Side-chain preferences of a nanobody against a Gp49-family phage protein

The binder covers a mostly helical face of its target, a Gammaproteobacteria phage protein of the N4 Gp49/phage Sf6 gene 66 family. This surface mixes charged, aliphatic and aromatic side chains and is bordered by a strand. Every structure here is modelled, and each effect on binding is calculated rather than measured.

Target sequence: MTERVTQEHLESIITDKKFHRLTETLTICVLTLRNGFTVTGESACVSPATYNQEIGERIAFENAFNKLWQLEGYVLKNKLAGF

Starting nanobody (VHH): QVQLQESGGGLVQAGGSLRLSCAASERDHSIILTGWFRQGPGKEREFAAAIFSRAGDTYYADSVKGRFTISRDNDKNTVYLQMNSLKPDDTAVYYCAAIANTTDTDIFSESLYNYWGQGTQVTVSS

Co-folded model of the target and the binder:
């Protein structure tokens, strides 16, 4: 067990990554973690004319991934405290 | 608060190369993308290149594509811009900038960037 959360660890607990274009302008990333928990991130463009799938997916992924820092930080804190 | 500091600017002959660095004062996990803008004499500031924090995907303005390469070193909280085959038209102040906490996909617009460095001068002589 490490004394800190690392990006390598967060990457290792992701078991699935899916993208959905929910409207003409909205993209959602859904990450599934190894314990079955899910997190989401989103991205949006101003109009359908400016839609870019690659950029939208990357922003949505970054936003979903960023939620993992706090989640795994809480888990590590519990382990260090004996929970 | 993250502070961005550019370095590596200078005078270089046309055809030459230069590497810019952008160091962040601390790791900020909310930053999703870091990039470079430039402002040439008498011109508006324009997008040059950007790299995503996690995916590592890169984007370039057409005017620099194939000549500039953006990369990152996560251990040093530093983003680099390798500029090859430099032309006099590349003469500009180069600004490091970063996006945090956005869902907006318009990464080529300077208005989306929350953090800015002070800029570093690159001058390309003929």
């Amino acid at each position: 067990m490490t004394e800190r959360v690392t990006q390598e660890h967060l990457e290792s607990i992701i078991t699935d990554k899916k993208f959905h274009r929910l409207t003409e302008t909205l993209t959602i990333c859904v990450l599934t973690l190894r314990n079955g928990f899910t997190v989401t991130g989103e991205s949006a463009c101003v109009s359908p004319a400016t839609y870019n799938q690659e950029i939208g997916e990357r922003i949505a992924f970054e936003n979903a991934f960023n939620k993992l820092w706090q989640l795994e930080g809480y888990v590590l804190k519990n382990k260090l405290a004996g929970f | 608060q993250v502070q961005l500091q550019e370095s590596g600017g200078g005078l270089v002959q046309a055809g030459g190369s230069l590497r810019l660095s952008c160091a962040a004062s601390e790791r900020d996990h909310s930053i999703i993308l870091t990039g470079w803008f430039r402002q040439g004499p008498g011109k508006e500031r324009e997008f040059a290149a950007a790299i995503f924090s996690r995916a590592g995907d890169t984007y370039y303005a057409d005017s620099v594509k194939g000549r500039f390469t953006i990369s990152r070193d996560n251990d040093k909280n530093t983003v680099y811009l390798q500029m090859n085959s430099l032309k006099p038209d590349d003469t500009a102040v180069y600004y490091c900038a970063a996006i945090a906490n956005t869902t907006d996909t318009d990464i080529f617009s300077e208005s989306l960037y929350n953090y800015w460095g002070q800029g570093t001068q690159v001058t390309v002589s003929s």

Numbering runs sequentially along each chain, without an antibody scheme. Each round makes swaps in the template, the best binder so far.

Round 1, S30A+F52Y, leaves predicted affinity about the same. CDR1 position 30 only grazes target Asn66 with either side chain. In CDR2, tyrosine keeps the phenylalanine's packing on target Arg58 but loses Ile59, and its hydroxyl finds no partner. The template stays.

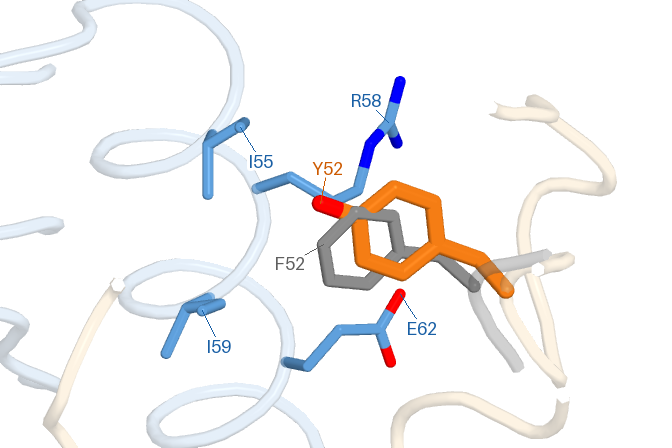
F52Y beside target Ile55, Arg58, Ile59 and Glu62, with the old side chain gray, the new one orange and target residues blue. Each close-up shows one of several predicted models, with close polar atoms joined by dashes; a bond that most other predictions lack is treated as absent in the text.

With H29Y+D57E+D104E in round 2, predicted binding is weaker, and the swaps are dropped. Tyr29 still rests on target Trp69 but lacks the histidine's backbone hydrogen bond to Asn66. The longer Glu57 keeps the salt bridge to target Arg58 without packing against it, while CDR3 position 104 remains peripheral. Either loss could contribute.

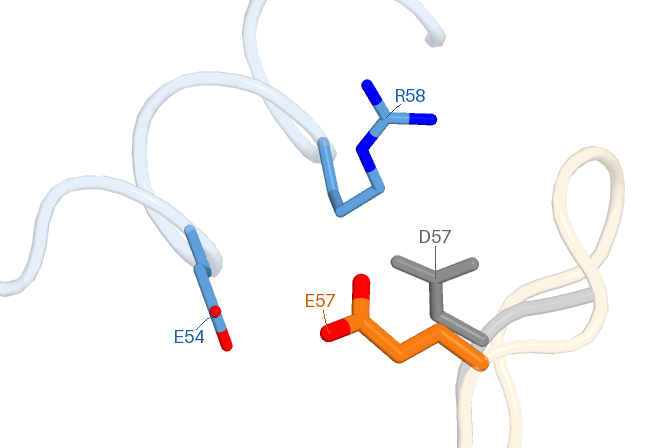
D57E with target Glu54 and Arg58.

Round 3 brings I32V+D57M+D104P, and predicted affinity decreases. The shorter Val32 no longer reaches target Ile59. Met57 removes a like-charge pairing with target Glu54 but also the salt bridge to Arg58, and the binder's Arg54 and Ala55 lose backbone hydrogen bonds to target Glu62. These polar losses may outweigh the relief from repulsion. The template is unchanged.

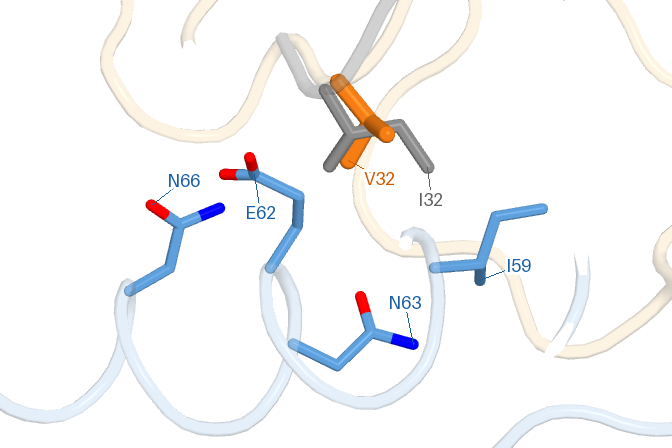
I32V near target Ile59, Glu62, Asn63 and Asn66.

In round 4, R54Y+N101V is predicted to bind more tightly and becomes the template. Arg54 in CDR2 had a salt bridge to target Glu62 and a hydrogen bond to Asn66. Tyrosine gives these up, keeps the backbone bond to Glu62, packs on Gln7, Glu62, Phe65 and Trp69, and hydrogen-bonds to Trp69. A ring with a polar tip plausibly suits this aromatic patch. Val101 only brushes the target, although its share cannot be separated.

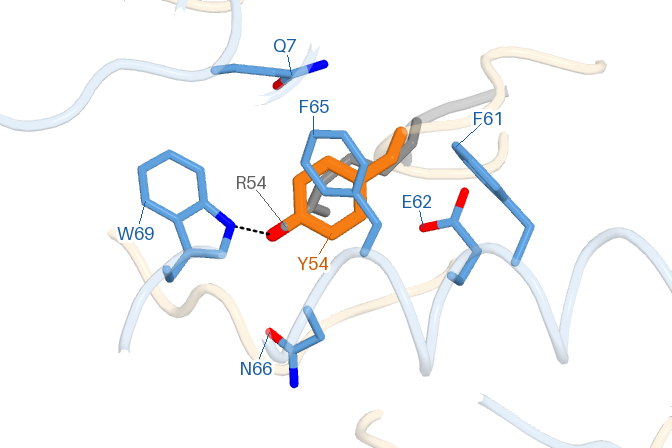
R54Y among target Gln7, Phe61, Glu62, Phe65, Asn66 and Trp69.

The modelled interaction gets weaker with T102H+F108P in round 5, so neither swap is kept. In CDR3, His102 preserves the backbone hydrogen bond to target Asn63, but Pro108 loses the phenylalanine's contact with target Ile55. Uncovering that hydrophobic side chain is a likely cost, and proline may also constrain the loop.

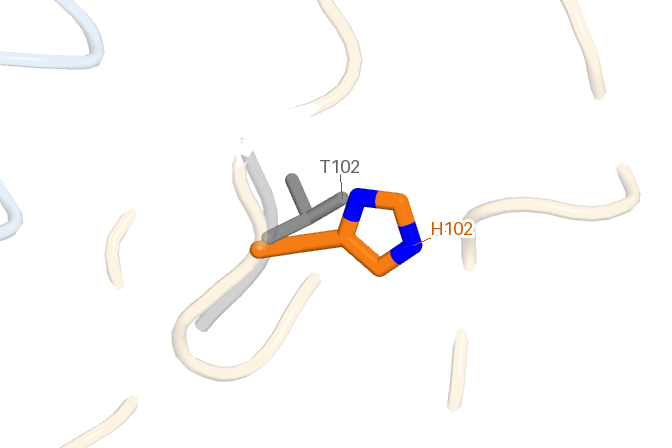
Close-up of T102H, with no target residue near enough to be drawn.

For round 6, S30D+Y59S, predicted affinity increases, and both swaps enter the template. Where serine barely met target Asn66, Asp30 hydrogen-bonds to it, and the binder's His29 and Ser53 regain backbone bonds to the same helix. Ser59 abandons the tyrosine's contacts with target Glu54 and Ile55, which therefore appear dispensable.

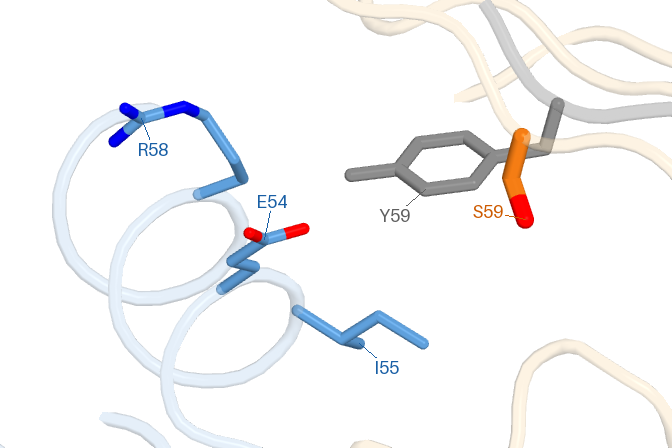
Y59S beside target Glu54, Ile55 and Arg58.

Round 7, T103Y+T105I+I107E, is computed to be strongly unfavorable and is discarded. The model cannot place this binder reliably, so its contacts are unknown. In the template, both CDR3 threonines pair backbone to backbone with target Ala44, and Ile107 covers target Ile55. A bulky ring at the strand or a charge against isoleucine could disrupt that arrangement.

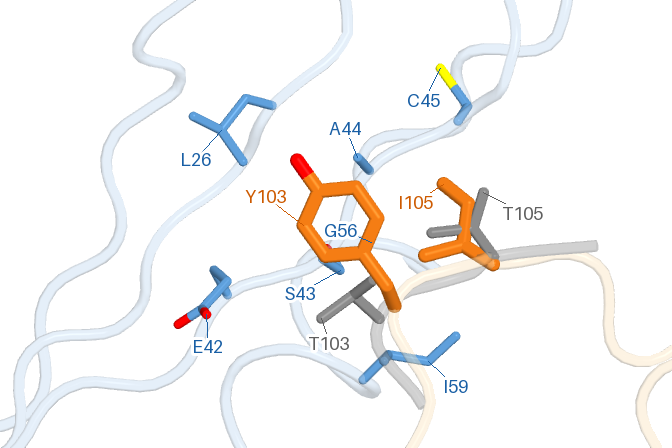
T103Y and T105I near target Glu42, Ser43, Ala44, Cys45 and Ile59.

S53L+Y54L+D57S, in round 8, is predicted to bind much more weakly. Positions 53 and 54 lose their backbone bonds to target Glu62, Leu54 does not reach Trp69, and Ser57 cannot form the salt bridge to Arg58. Leucine still packs on target Phe61 and Phe65, apparently too little to replace CDR2's polar anchors. The template stands.

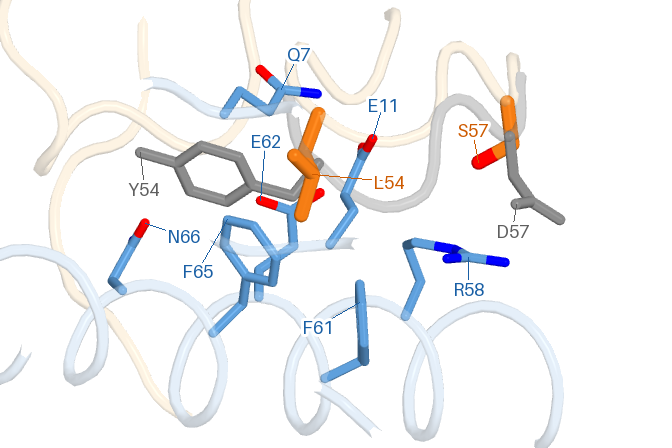
Y54L and D57S with target Gln7, Arg58, Phe61, Glu62 and Phe65.

Round 9 tries I32T+T105I, with essentially no change in predicted binding and none to the template. Thr32 still lies against target Glu62. Ile105 keeps the backbone pairing with target Ala44 and extends its packing to Cys45, Tyr51, Asn52 and Ile55, while the binder's His29 loses its bond to Asn66. Tolerance of Ile105 points toward T103Y or I107E as the difficulty in round 7.

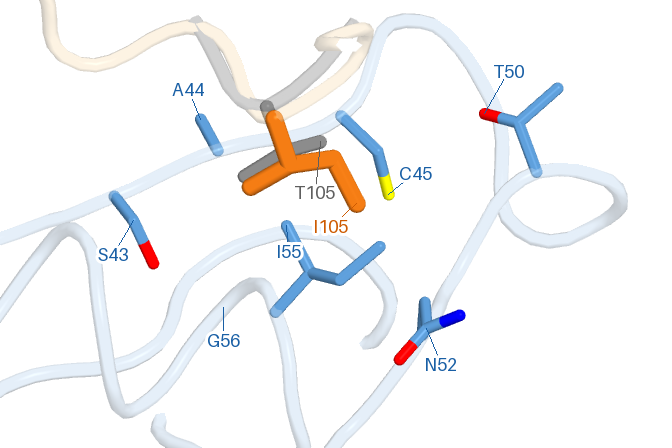
T105I among target Ser43, Ala44, Cys45, Asn52 and Ile55.

Predicted affinity decreases with I32M+Y54L+V101Y in round 10, and the set is rejected. Met32 packs on target Ile59 instead of Glu62, and Tyr101 hardly engages. Leu54 gains a backbone bond to target Gln7 but again loses Trp69 and the bond to Glu62. The binder's His29 and Asp30 also release their contacts, suggesting a looser hold on this end of the helix.

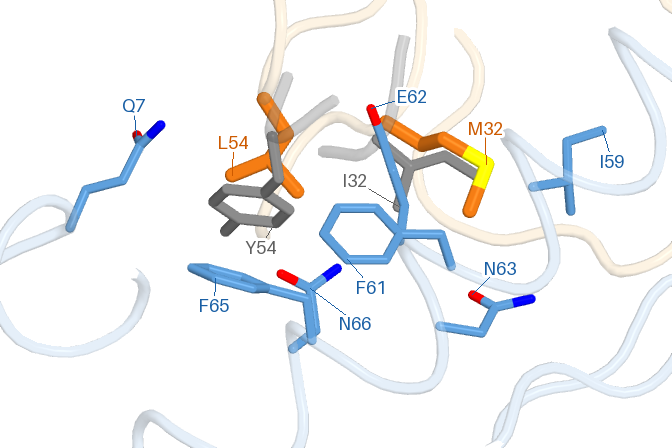
Y54L and I32M near target Gln7, Ile59, Phe61, Glu62 and Phe65.

In round 11, S53N+T103Q makes the modelled interaction weaker and is set aside. Asn53 retains the backbone bond to target Glu62, and Gln103 retains both the pairing with Ala44 and the packing on Glu42 and Ser43. The contacts do not explain the decline.

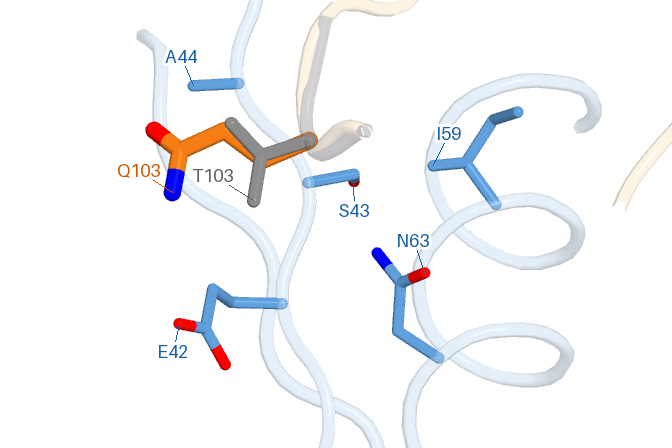
T103Q beside target Glu42, Ser43, Ala44, Ile59 and Asn63.

Round 12 combines S59L+I99M+T102S; predicted binding is stronger, and this becomes the template. Leu59, like the serine, makes no lasting contact, and Ser102 keeps the backbone bond to target Asn63. Met99 newly edges up to target Ile59, while the binder's Thr105 and Ile107 gain packing on target Ile55 and Ile59, respectively. CDR3 may sit better on this hydrophobic pair, though no single swap can be credited.

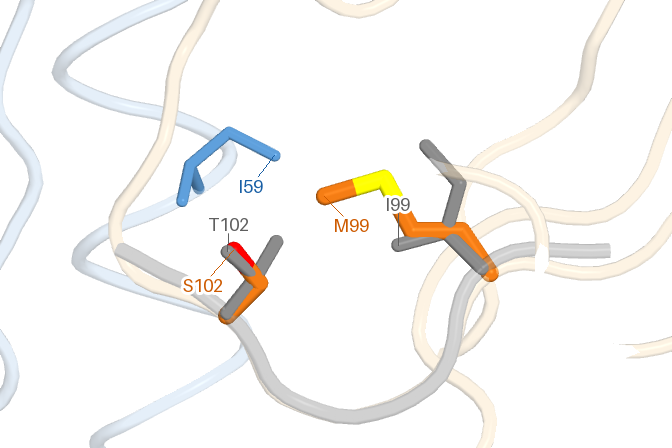
T102S and I99M with target Ile59.

With D30N+S102G+F108Y in round 13, predicted affinity holds level, and the template is retained. Asn30 still hydrogen-bonds to target Asn66, Gly102 keeps the backbone bond to Asn63, and Tyr108 still covers target Ile55. Neither the charge at position 30 nor the side chain at 102 seems essential.

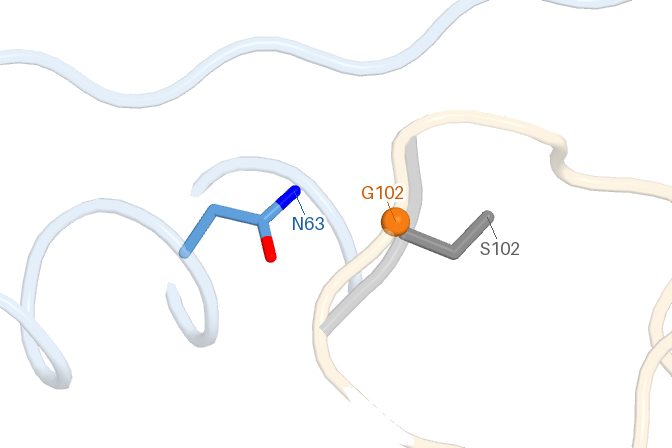
S102G next to target Asn63.

Round 14, F52P+Y54K+D104E, lowers predicted affinity sharply and is not adopted. No trustworthy docked arrangement emerges. The swaps remove both the CDR2 ring that lay across target Arg58, Ile59 and Glu62 and the one that met Phe65 and Trp69. Their loss seems a likelier cause than the conservative change at peripheral position 104.

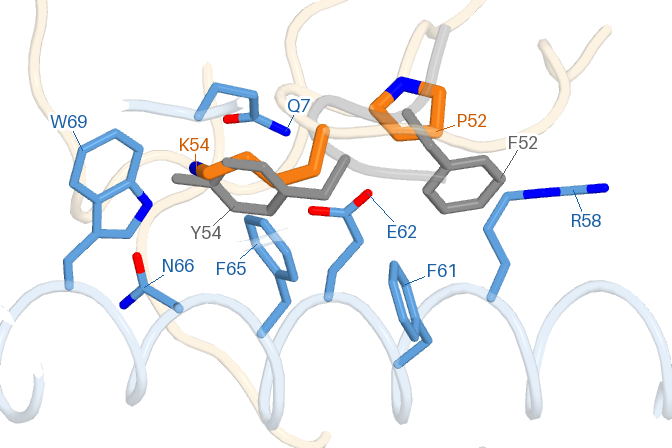
Y54K and F52P near target Arg58, Phe61, Glu62, Phe65 and Trp69.

Predicted binding is far weaker for Y54V+A55L in round 15, leaving the template in place. Both positions keep backbone bonds to target Glu62, and Leu55 adds packing on Arg58. The short Val54, however, reaches neither Gln7 nor Trp69 of the target, and the binder's Asp30 and Ser53 lose hydrogen bonds. Bulk at position 55 appears not to replace the ring next door.

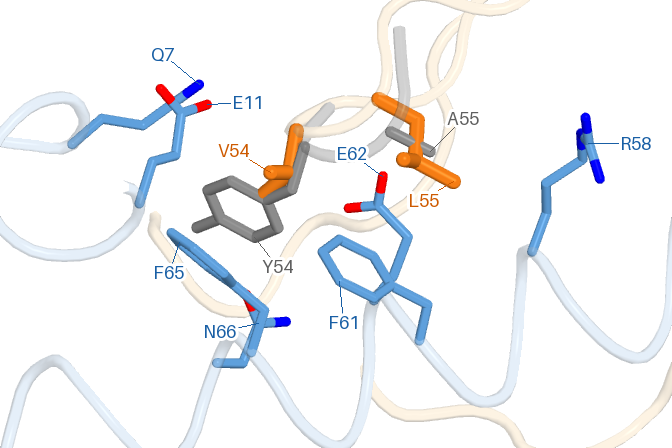
Y54V and A55L with target Gln7, Arg58, Phe61, Glu62 and Phe65.

In round 16, H29D+S53W is computed to be highly unfavorable and is not carried forward. Asp29 preserves the histidine's contacts with target Asn66 and Trp69. Trp53 trades the backbone bond to target Glu62 for a hydrogen bond to Gln7, which the binder's Arg27 releases. Every enlargement of Ser53 has accompanied a predicted decline, hinting at limited room, though none is tested alone.

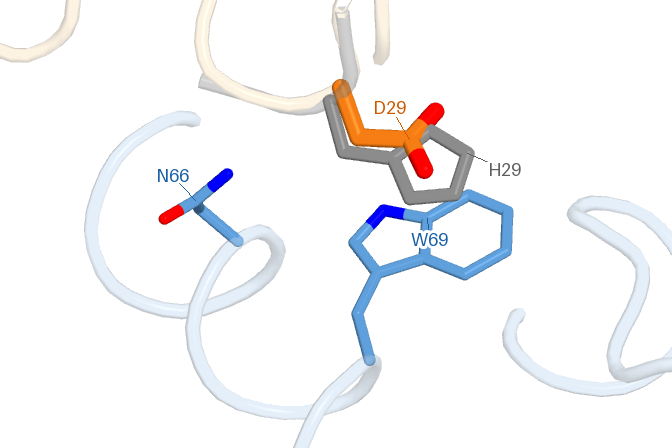
H29D beside target Asn66 and Trp69.

With Y54N+T105N in round 17, the modelled interaction gets much weaker, and the swaps are dropped. Asn54 hydrogen-bonds to target Gln7, Glu62 and Trp69 but no longer packs on Gln7 or Trp69. Asn105 keeps the pairing with target Ala44 and bonds to Ser43, yet leaves Ile55. Extra hydrogen bonds seem a poor exchange for this packing.

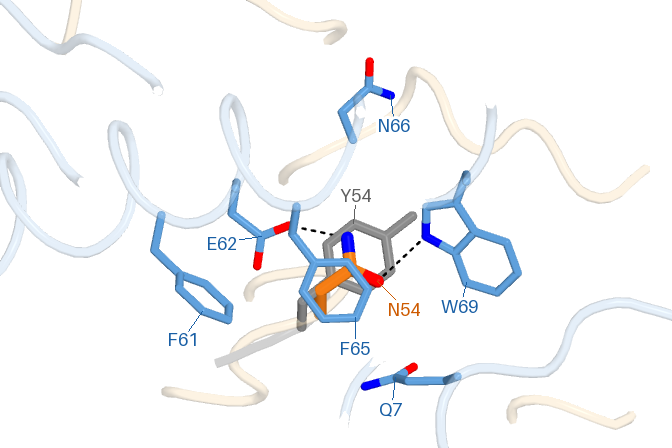
Y54N among target Gln7, Phe61, Glu62, Phe65, Asn66 and Trp69.

The best design is the template from round 12, which carries S30D+R54Y+Y59L+I99M+N101V+T102S. It has a confidently modelled interface and is predicted to bind far more tightly than the starting nanobody.

Final sequence: QVQLQESGGGLVQAGGSLRLSCAASERDHDIILTGWFRQGPGKEREFAAAIFSYAGDTLYADSVKGRFTISRDNDKNTVYLQMNSLKPDDTAVYYCAAMAVSTDTDIFSESLYNYWGQGTQVTVSS

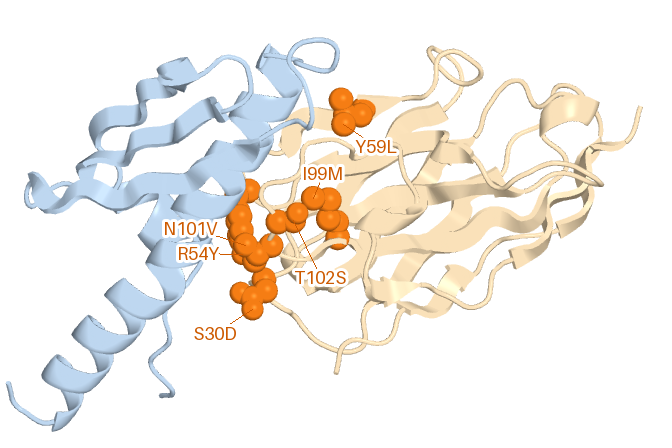
The final complex, with the target pale blue, the binder pale orange and side chains that differ from the start as orange spheres.

Along the target's helix, the predictions favor a binder with tyrosine at 54 against target Phe65 and Trp69, a ring at 52 over Arg58, and aspartate at 57 for the salt bridge. Small residues at 53 and 55 accompany the backbone bonds to target Glu62, while His29 and an aspartate or asparagine at 30 hold Asn66.

In CDR3, they favor a small residue at 102, backbone pairing of 103 and 105 with target Ala44, threonine or isoleucine at 105, and hydrophobic cover for target Ile55 and Ile59 from Ile107 and an aromatic at 108. Although the swaps come in groups, the predictions argue against replacing Tyr54 or Asp57, enlarging Ser53 or Thr103, putting proline at 52 or 108, and placing a charge at 107.